Substitutions in a nanobody designed against TFB5

The target was general transcription and DNA repair factor IIH subunit TFB5, from Heterotrichida.

Target sequence: MVKKSEGIFICCDEPIKQYLRYLDQNHKFIIRDLGEGQLFIRQDAIKSVKEWVEEYLDQQTFRKPESANNFTN

Starting nanobody, numbered sequentially along the chain: QVQLVESGGGSVQAGGSLRLSCAASGSIDSNYMMGWFRQAPGKEREGVAALRLRDGSTYYANSVKGRFTVSLDNAKNTVYLQMNSLKPEDTALYYCAAAAPITSRGGGPYAYPYWGQGTQVTVSA

The predicted pose of the binder on its target:
């Protein structure tokens, strides 16, 4: 087994990746941007990422915000 | 707890083909994504291909598009990586990984907490 680092690999659609990169500016949870829809993030950020993405998706479902977040589910 | 066992690695000349297998057991369901990662000496681990178990949706790294194909055998709970037109640059330790959706919505993003032990692929010039 190759030695594991202290984070977790995630993959996601590009709109969600862009959203997470925006949040990273203040929350500092992305360890490495791997390109092609892939991120390596702090493992302790998983709960926060879940909450952030769920709110993002709920906005797409219940109302259309004025923001640039006009992405599909 | 998910257990993943890779097989099918080996040595091949450039231009050749190999098929990797990843048998999954334990608490895995159709919401999971199964993926293949690789790590060459001196390089960071990178994603190669992935498949969502529920609907068969696939994802490929640009470096392998058109050469590699990921597929699923539901009856055996096994994911395959067919590697064609292999190049020396494909030499790496290949890992199977399983990911669950982070959200309760069932879509991405996906986190990969489960990994196999890896199978070596060596492509000689």
């Amino acid at each position: 087994m190759v030695k594991k680092s202290e984070g977790i690999f995630i993959c996601c659609d590009e709109p969600i990746k862009q959203y997470l990169r925006y949040l990273d500016q203040n929350h500092k949870f992305i360890i490495r941007d791997l390109g092609e829809g892939q991120l390596f993030i702090r493992q302790d950020a998983i709960k926060s990422v879940k909450e952030w993405v769920e709110e993002y998706l709920d906005q797409q479902t219940f109302r259309k915000p004025e923001s640039a977040n006009n992405f599909t589910n | 707890q998910v257990q993943l066992v890779e097989s099918g690695g080996g040595s091949v000349q450039a231009g050749g083909s190999l098929r990797l297998s990843c048998a999954a057991s334990g608490s895995i369901d159709s919401n999971y994504m199964m993926g293949w990662f690789r790590q060459a000496p001196g390089k960071e681990r990178e994603g190669v291909a992935a498949l969502r178990l529920r609907d068969g949706s696939t994802y490929y790294a640009n470096s392998v598009k058109g050469r590699f194909t990921v597929s699923l055998d539901n009856a055996k709970n096994t994911v395959y990586l067919q590697m064609n037109s292999l190049k020396p640059e494909d030499t790496a330790l290949y890992y199977c990984a399983a990911a669950a959706p982070i959200t309760s919505r069932g879509g991405g993003p996906y986190a990969y907490p489960y990994w196999g032990q890896g199978t070596q692929v060596t492509v000689s010039a």

All structures and effects described here were computed, and none has been confirmed by experiment.

The first step put histidine in place of Thr103 in the nanobody's CDR3, and the modelled interaction got weaker. Threonine had rested against Val53 and Glu54 on a target helix, whereas the variant could not be placed reliably. The ring may have been too bulky there, and the starting design remained the current lead.

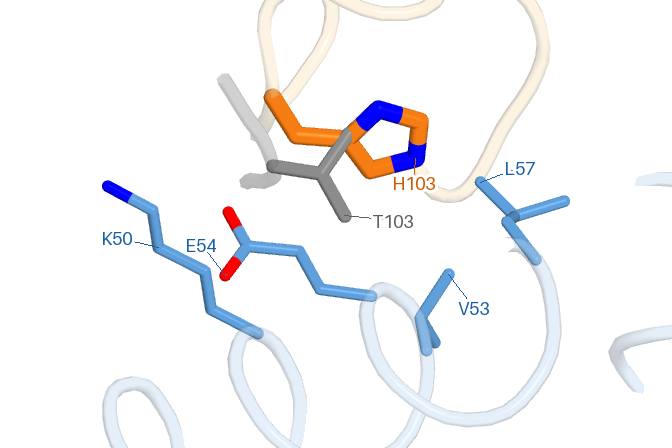
Histidine in place of Thr103 near target Lys50, Val53, Glu54 and Leu57, with the old side chain gray, the new one orange and the target's residues blue. Only one of the repeated predictions is pictured each time, with dashes for its possible hydrogen bonds; the text follows the consensus of the predictions, so the two can differ.

Arginine in place of Tyr112, also in CDR3, was predicted to diminish binding sharply. Tyrosine had formed a backbone hydrogen bond with the target's Phe9 and packed against Phe9 and Cys11. No dependable pose emerged with arginine, whose flexible, charged side chain was probably a poor cover for this nonpolar stretch of strand.

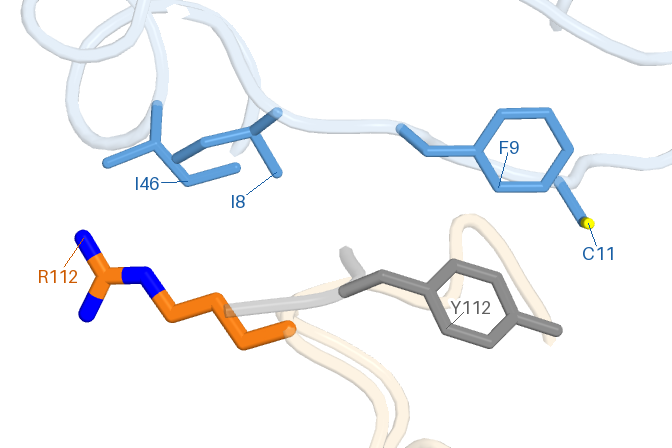
Arginine in place of Tyr112, with target Ile8, Phe9, Cys11 and Ile46.

Valine in place of Thr103 left predicted binding about the same. Similar to threonine in shape, it kept the packing on the target's Val53 and Glu54 and added Lys50. The pose shifted: nanobody Arg52 gained a salt bridge to target Asp13, while hydrogen bonds were lost from nanobody Asn62 to target Glu36 and from nanobody Ser104 to target Glu54. These changes may have cancelled out, and threonine stayed.

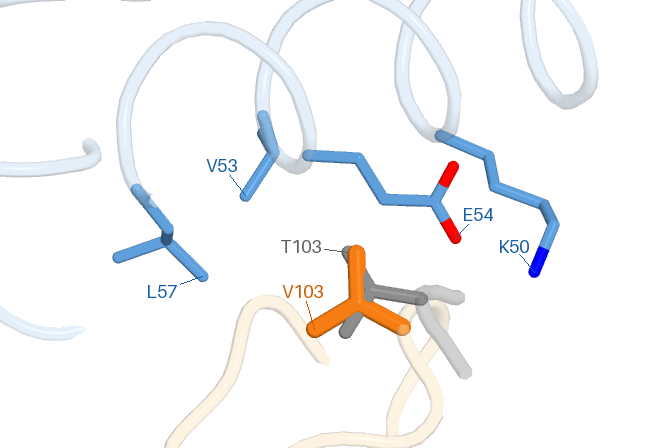
Valine in place of Thr103, with target Lys50, Val53, Glu54 and Leu57.

With tyrosine in place of Ile102 in CDR3, the design was a poorer predicted binder. Isoleucine had lain against the target's Lys50, whose long hydrocarbon stem can serve as a nonpolar surface. The variant's placement was uncertain, perhaps because a broad ring did not fit the same space.

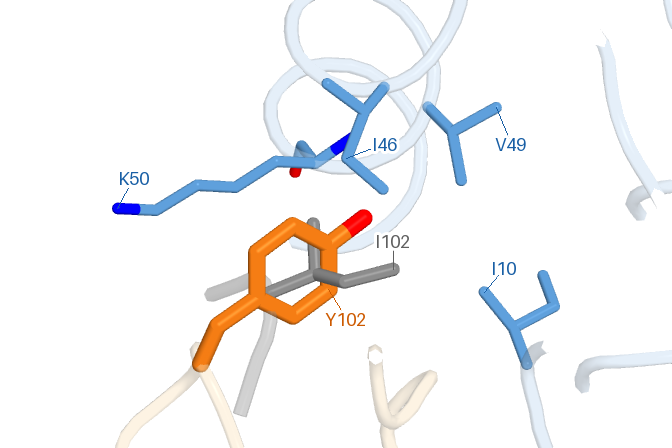
Tyrosine in place of Ile102, with target Ile10, Ile46, Val49 and Lys50.

Lysine in place of Ile102 made the modelled interaction much weaker. No trustworthy arrangement replaced the packing on the target's Lys50. Trading a hydrophobic side chain for a positive charge next to another lysine was a plausible cause.

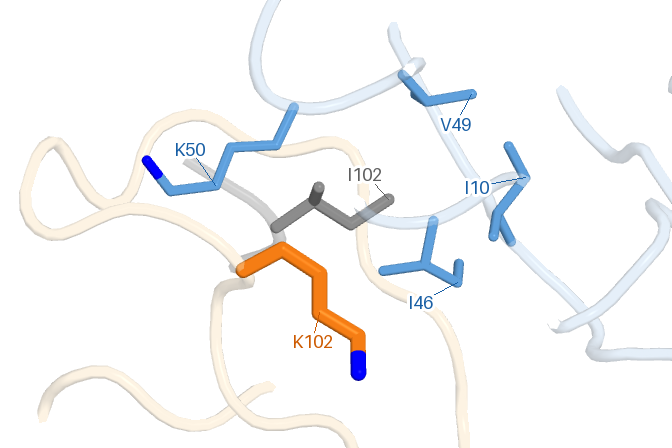
Lysine in place of Ile102, laid onto the earlier design's pose, with target Ile10, Ile46, Val49 and Lys50.

The next step, phenylalanine in place of Ile102, was predicted to diminish binding. It too left the pose unresolved where isoleucine had met the target's Lys50. Since phenylalanine lacks tyrosine's hydroxyl yet fared similarly, ring size or shape seemed the likelier problem.

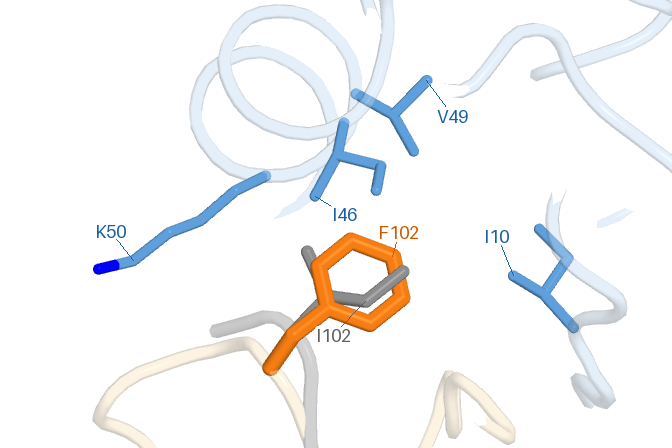
Phenylalanine in place of Ile102, with target Ile10, Ile46, Val49 and Lys50.

Valine in place of Tyr110 in CDR3 gave a poorer predicted binder. Tyrosine's backbone had been hydrogen-bonded to that of the target's Cys11, and the variant found no convincing fit. Valine could in principle make the same bond, so the ring may have helped hold the loop in position.

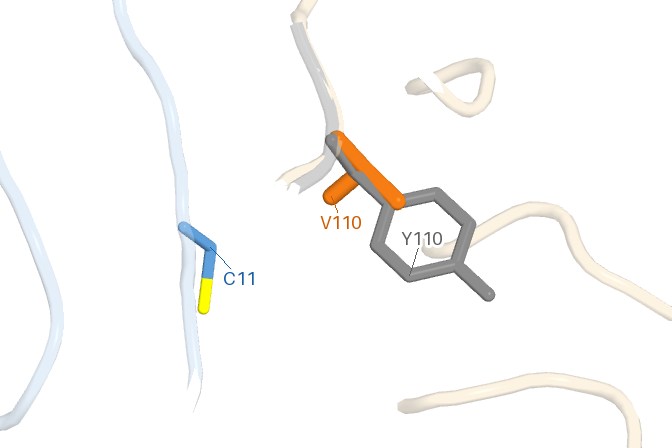
Valine in place of Tyr110, with target Cys11.

When valine was put in place of Arg105 in CDR3, the modelled interaction was essentially unchanged. Arginine had packed on the target's Leu57 and formed a salt bridge with Asp58. Valine kept only the Leu57 contact, in a shifted pose, suggesting that the charge pair contributed little. The current lead retained arginine.

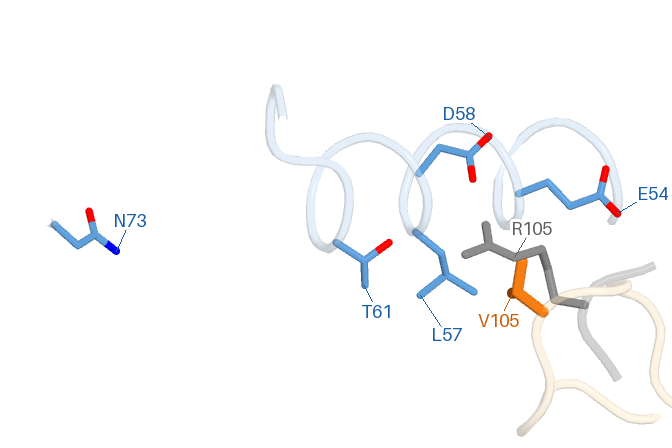
Valine in place of Arg105, with target Glu54, Leu57, Asp58, Thr61 and Asn73.

Lysine in place of Tyr110 weakened the modelled interaction greatly. The complex became too uncertain to say whether the backbone bond to the target's Cys11 survived. As with valine, losing the ring may have unsettled the loop, and the positive charge or flexibility may have added to the cost.

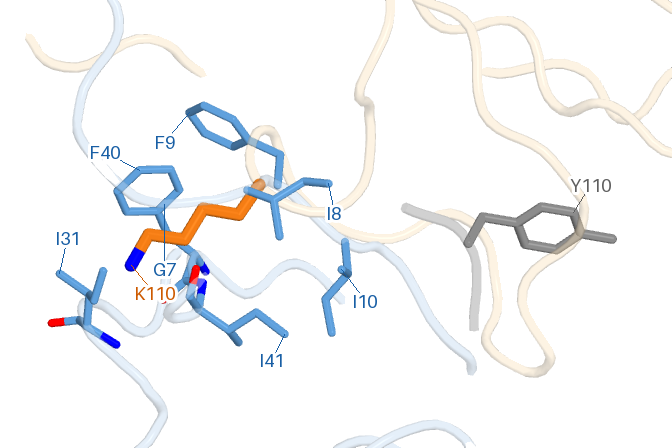
Lysine in place of Tyr110, laid onto the earlier design's pose, with target Gly7, Ile8, Phe9, Ile10, Ile31, Phe40 and Ile41.

Valine in place of Ala111 in CDR3 was predicted to diminish binding. Alanine had touched the target's Ile8 from between the two nanobody tyrosines that bonded to the target strand. The variant did not dock reliably, which suggested little room for a branched side chain.

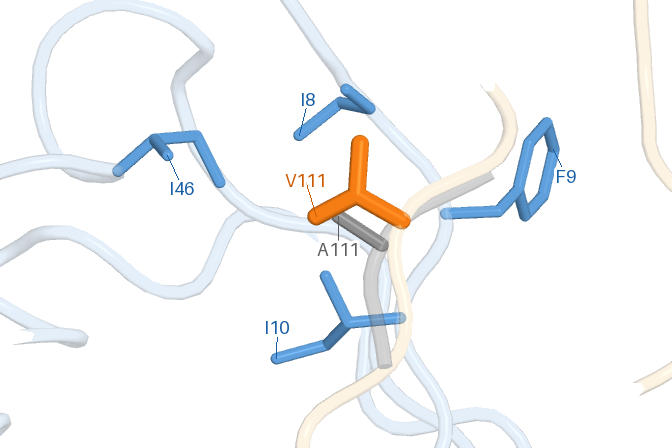
Valine in place of Ala111, with target Ile8, Phe9, Ile10 and Ile46.

Serine in place of Ile102 produced a far poorer predicted binder, with no well-defined pose. Small and polar, serine probably could not reproduce isoleucine's packing on the target's Lys50. Together with the earlier substitutions here, this pointed to a need for a medium-sized aliphatic residue.

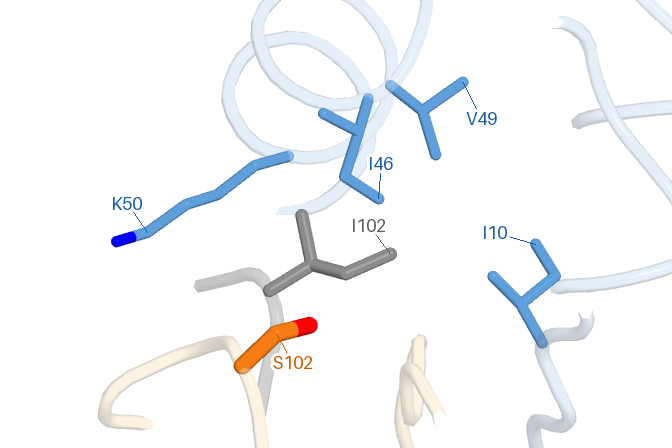
Serine in place of Ile102, with target Ile10, Ile46, Val49 and Lys50.

With valine in place of Pro109 in CDR3, the modelled interaction got stronger. Proline had packed on the target's Cys12, Ile16 and Val53; valine kept Cys12 and Val53 and exchanged Ile16 for Ile10. Its branched side chain may have fitted better into this hydrophobic patch between strand and helix, and its backbone is less constrained than proline's. This design became the current lead.

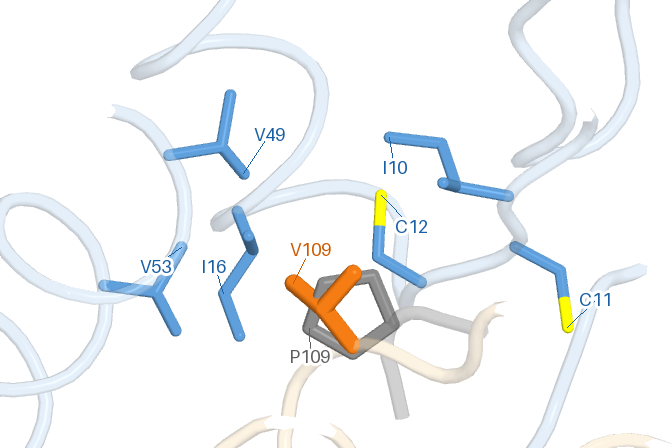
Valine in place of Pro109, with target Ile10, Cys11, Cys12, Ile16, Val49 and Val53.

Glutamate in place of Tyr110, tried on that new lead, was predicted to diminish binding. It preserved the backbone bond with the target's Cys11 but lost the packing that tyrosine made on it in this lead. The pose moved, giving nanobody Gly108 a backbone bond to target Asp13 and taking nanobody Ile102 off target Ile46. The backbone bond at 110 was apparently not enough without the ring.

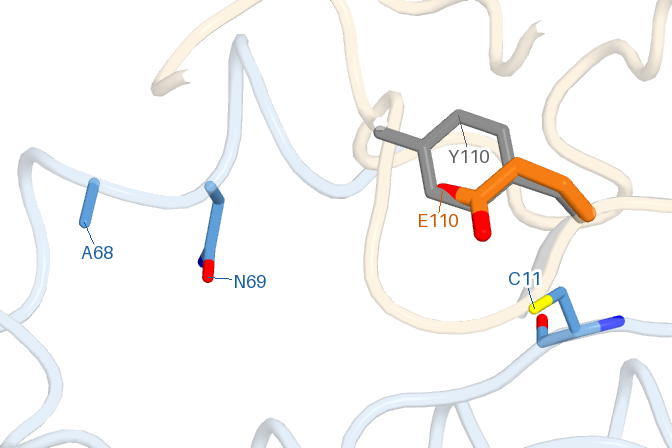
Glutamate in place of Tyr110, with target Cys11, Ala68 and Asn69.

Phenylalanine in place of Thr103 made the modelled interaction weaker. Threonine's fit against the target's Val53 and Glu54 gave way to an ill-defined complex. Both rings tried here had hurt the prediction while valine was tolerated, so the site seemed limited by size.

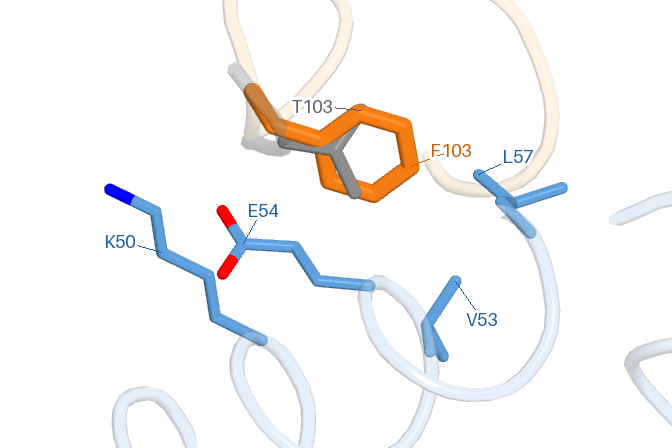
Phenylalanine in place of Thr103, with target Lys50, Val53, Glu54 and Leu57.

Methionine in place of Tyr59, in CDR2, made no real difference to predicted binding. Tyrosine had made no consistent contact with the target, and methionine only grazed its Glu36. The position appeared peripheral, and the substitution was not kept.

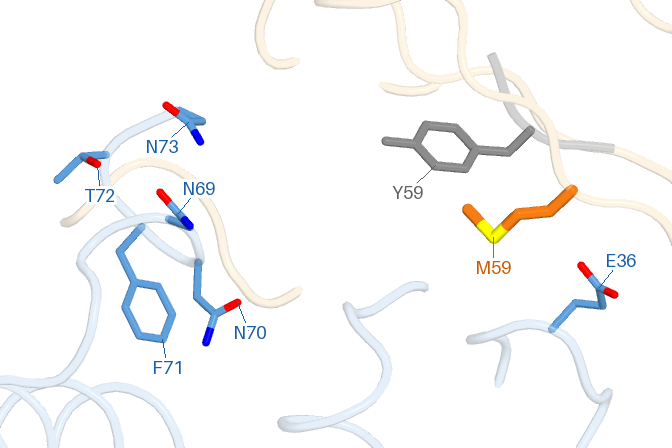
Methionine in place of Tyr59, with target Glu36, Asn69, Asn70, Phe71, Thr72 and Asn73.

Arginine in place of Gly108 in CDR3 was predicted to boost binding. Glycine had merely brushed the target's Cys11, Cys12, Asp13 and Ile16. Arginine packed on Asp13, Ile16 and Leu57 and formed a salt bridge with Asp13, while nanobody Val109 gained contact with Ile16. A long stem with a positive tip seemed well matched to nonpolar surface beside an acidic residue. The current lead now carried Arg108 and Val109.

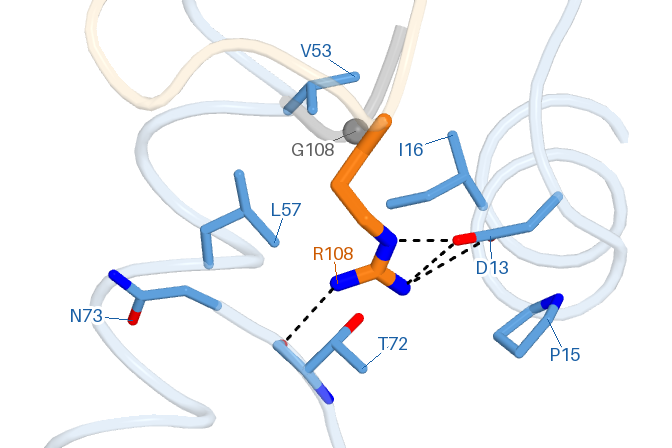
Arginine in place of Gly108, with target Asp13, Pro15, Ile16, Val53, Leu57, Thr72 and Asn73.

Phenylalanine in place of Pro113 in CDR3 gave a much better predicted binder. Proline had scarcely reached the target's Ile8, whereas phenylalanine packed against it. Elsewhere, Met33 in the nanobody's CDR1 came onto target Cys11, and nanobody Val109 lost its contact with target Ile16. The ring probably covered hydrophobic surface that had been underused, though removing proline may also have let the loop settle. This substitution joined the current lead.

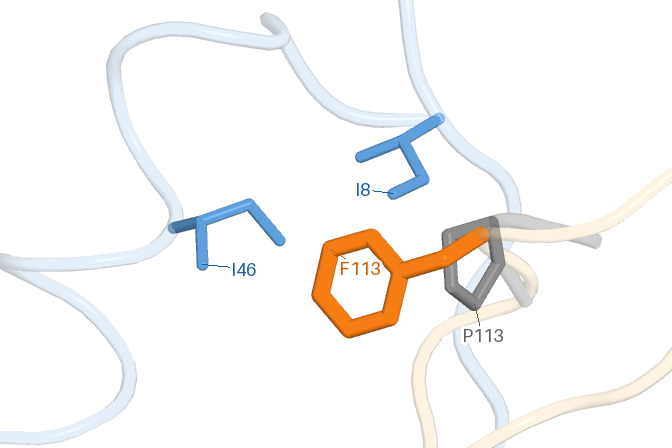
Phenylalanine in place of Pro113, with target Ile8 and Ile46.

Isoleucine in place of Arg105 left the modelled interaction about as strong as before. It gave up both the packing on the target's Leu57 and the salt bridge, keeping only a glancing contact with Asp58. Like valine earlier, it suggested that this position carried little of the interface. The current lead was unchanged.

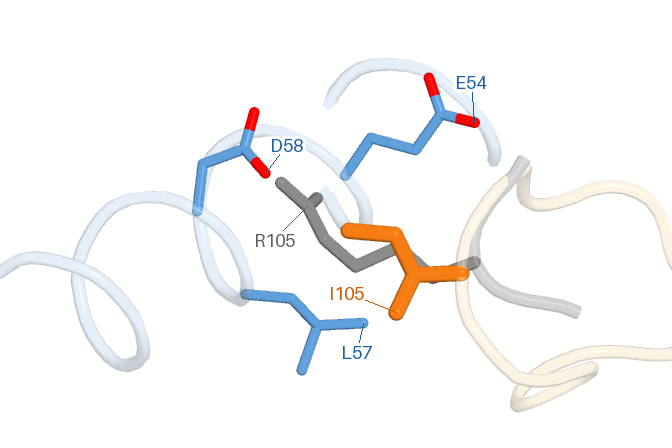
Isoleucine in place of Arg105, with target Glu54, Leu57 and Asp58.

Glutamate in place of Tyr112 was predicted to diminish binding severely. Tyrosine's backbone bond and packing with the target's Phe9 both disappeared, and glutamate found no lasting contact. In the altered pose, nanobody Phe113 moved from target Ile8 to Phe9. With either charge proving costly at 112, the common cause was probably loss of the aromatic packing.

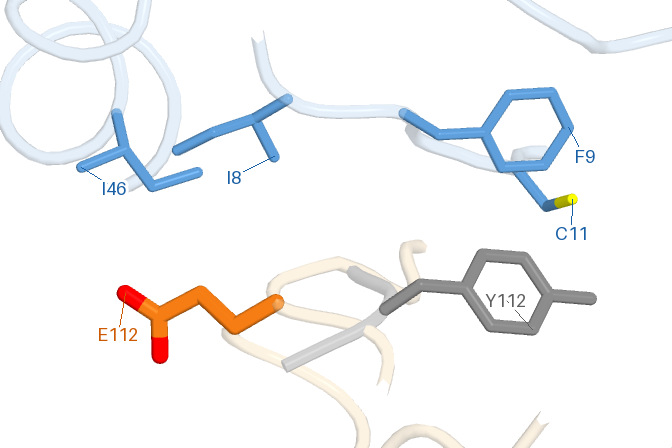
Glutamate in place of Tyr112, with target Ile8, Phe9, Cys11 and Ile46.

The best design overall combined arginine in place of Gly108, valine in place of Pro109 and phenylalanine in place of Pro113. It was a far better predicted binder than the starting nanobody, and its interface was modelled with confidence.

Final sequence: QVQLVESGGGSVQAGGSLRLSCAASGSIDSNYMMGWFRQAPGKEREGVAALRLRDGSTYYANSVKGRFTVSLDNAKNTVYLQMNSLKPEDTALYYCAAAAPITSRGGRVYAYFYWGQGTQVTVSA

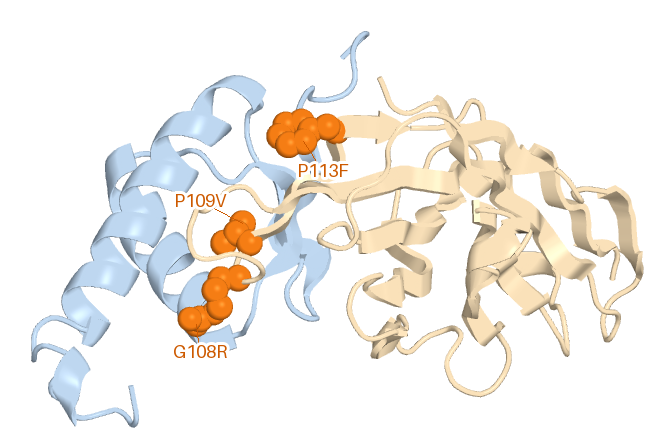
The whole final complex, with the target pale blue, the nanobody pale orange and the side chains that differ from the start as orange spheres.

The predictions favored a CDR3 that paired with the target strand from Ile8 to Cys12 and covered the hydrophobic surface around it. Nanobody Tyr110 and Tyr112 supplied backbone bonds and packing at target Cys11 and Phe9, and were best left alone, although no other aromatic residue was tried at either. Framework residues Phe37, Arg45 and Trp115 also packed on target Phe9, but their importance went untested, as did that of the hydrogen bonds from nanobody Asn62 and Ser104.

Around this core, the preferred nanobody side chains were phenylalanine at 113 against target Ile8, valine at 109 against target Ile10, Cys12 and Val53, and arginine at 108 pairing with target Asp13 while lying on Ile16 and Leu57. Fit appeared tight elsewhere, favoring isoleucine at 102, threonine or valine at 103, and alanine at 111. Positions 59 and 105 tolerated the changes tried without any predicted gain. The substitutions to avoid, by these predictions, were charged residues at 102, 110 and 112, rings at 102 and 103, serine at 102, and valine at 110 or 111.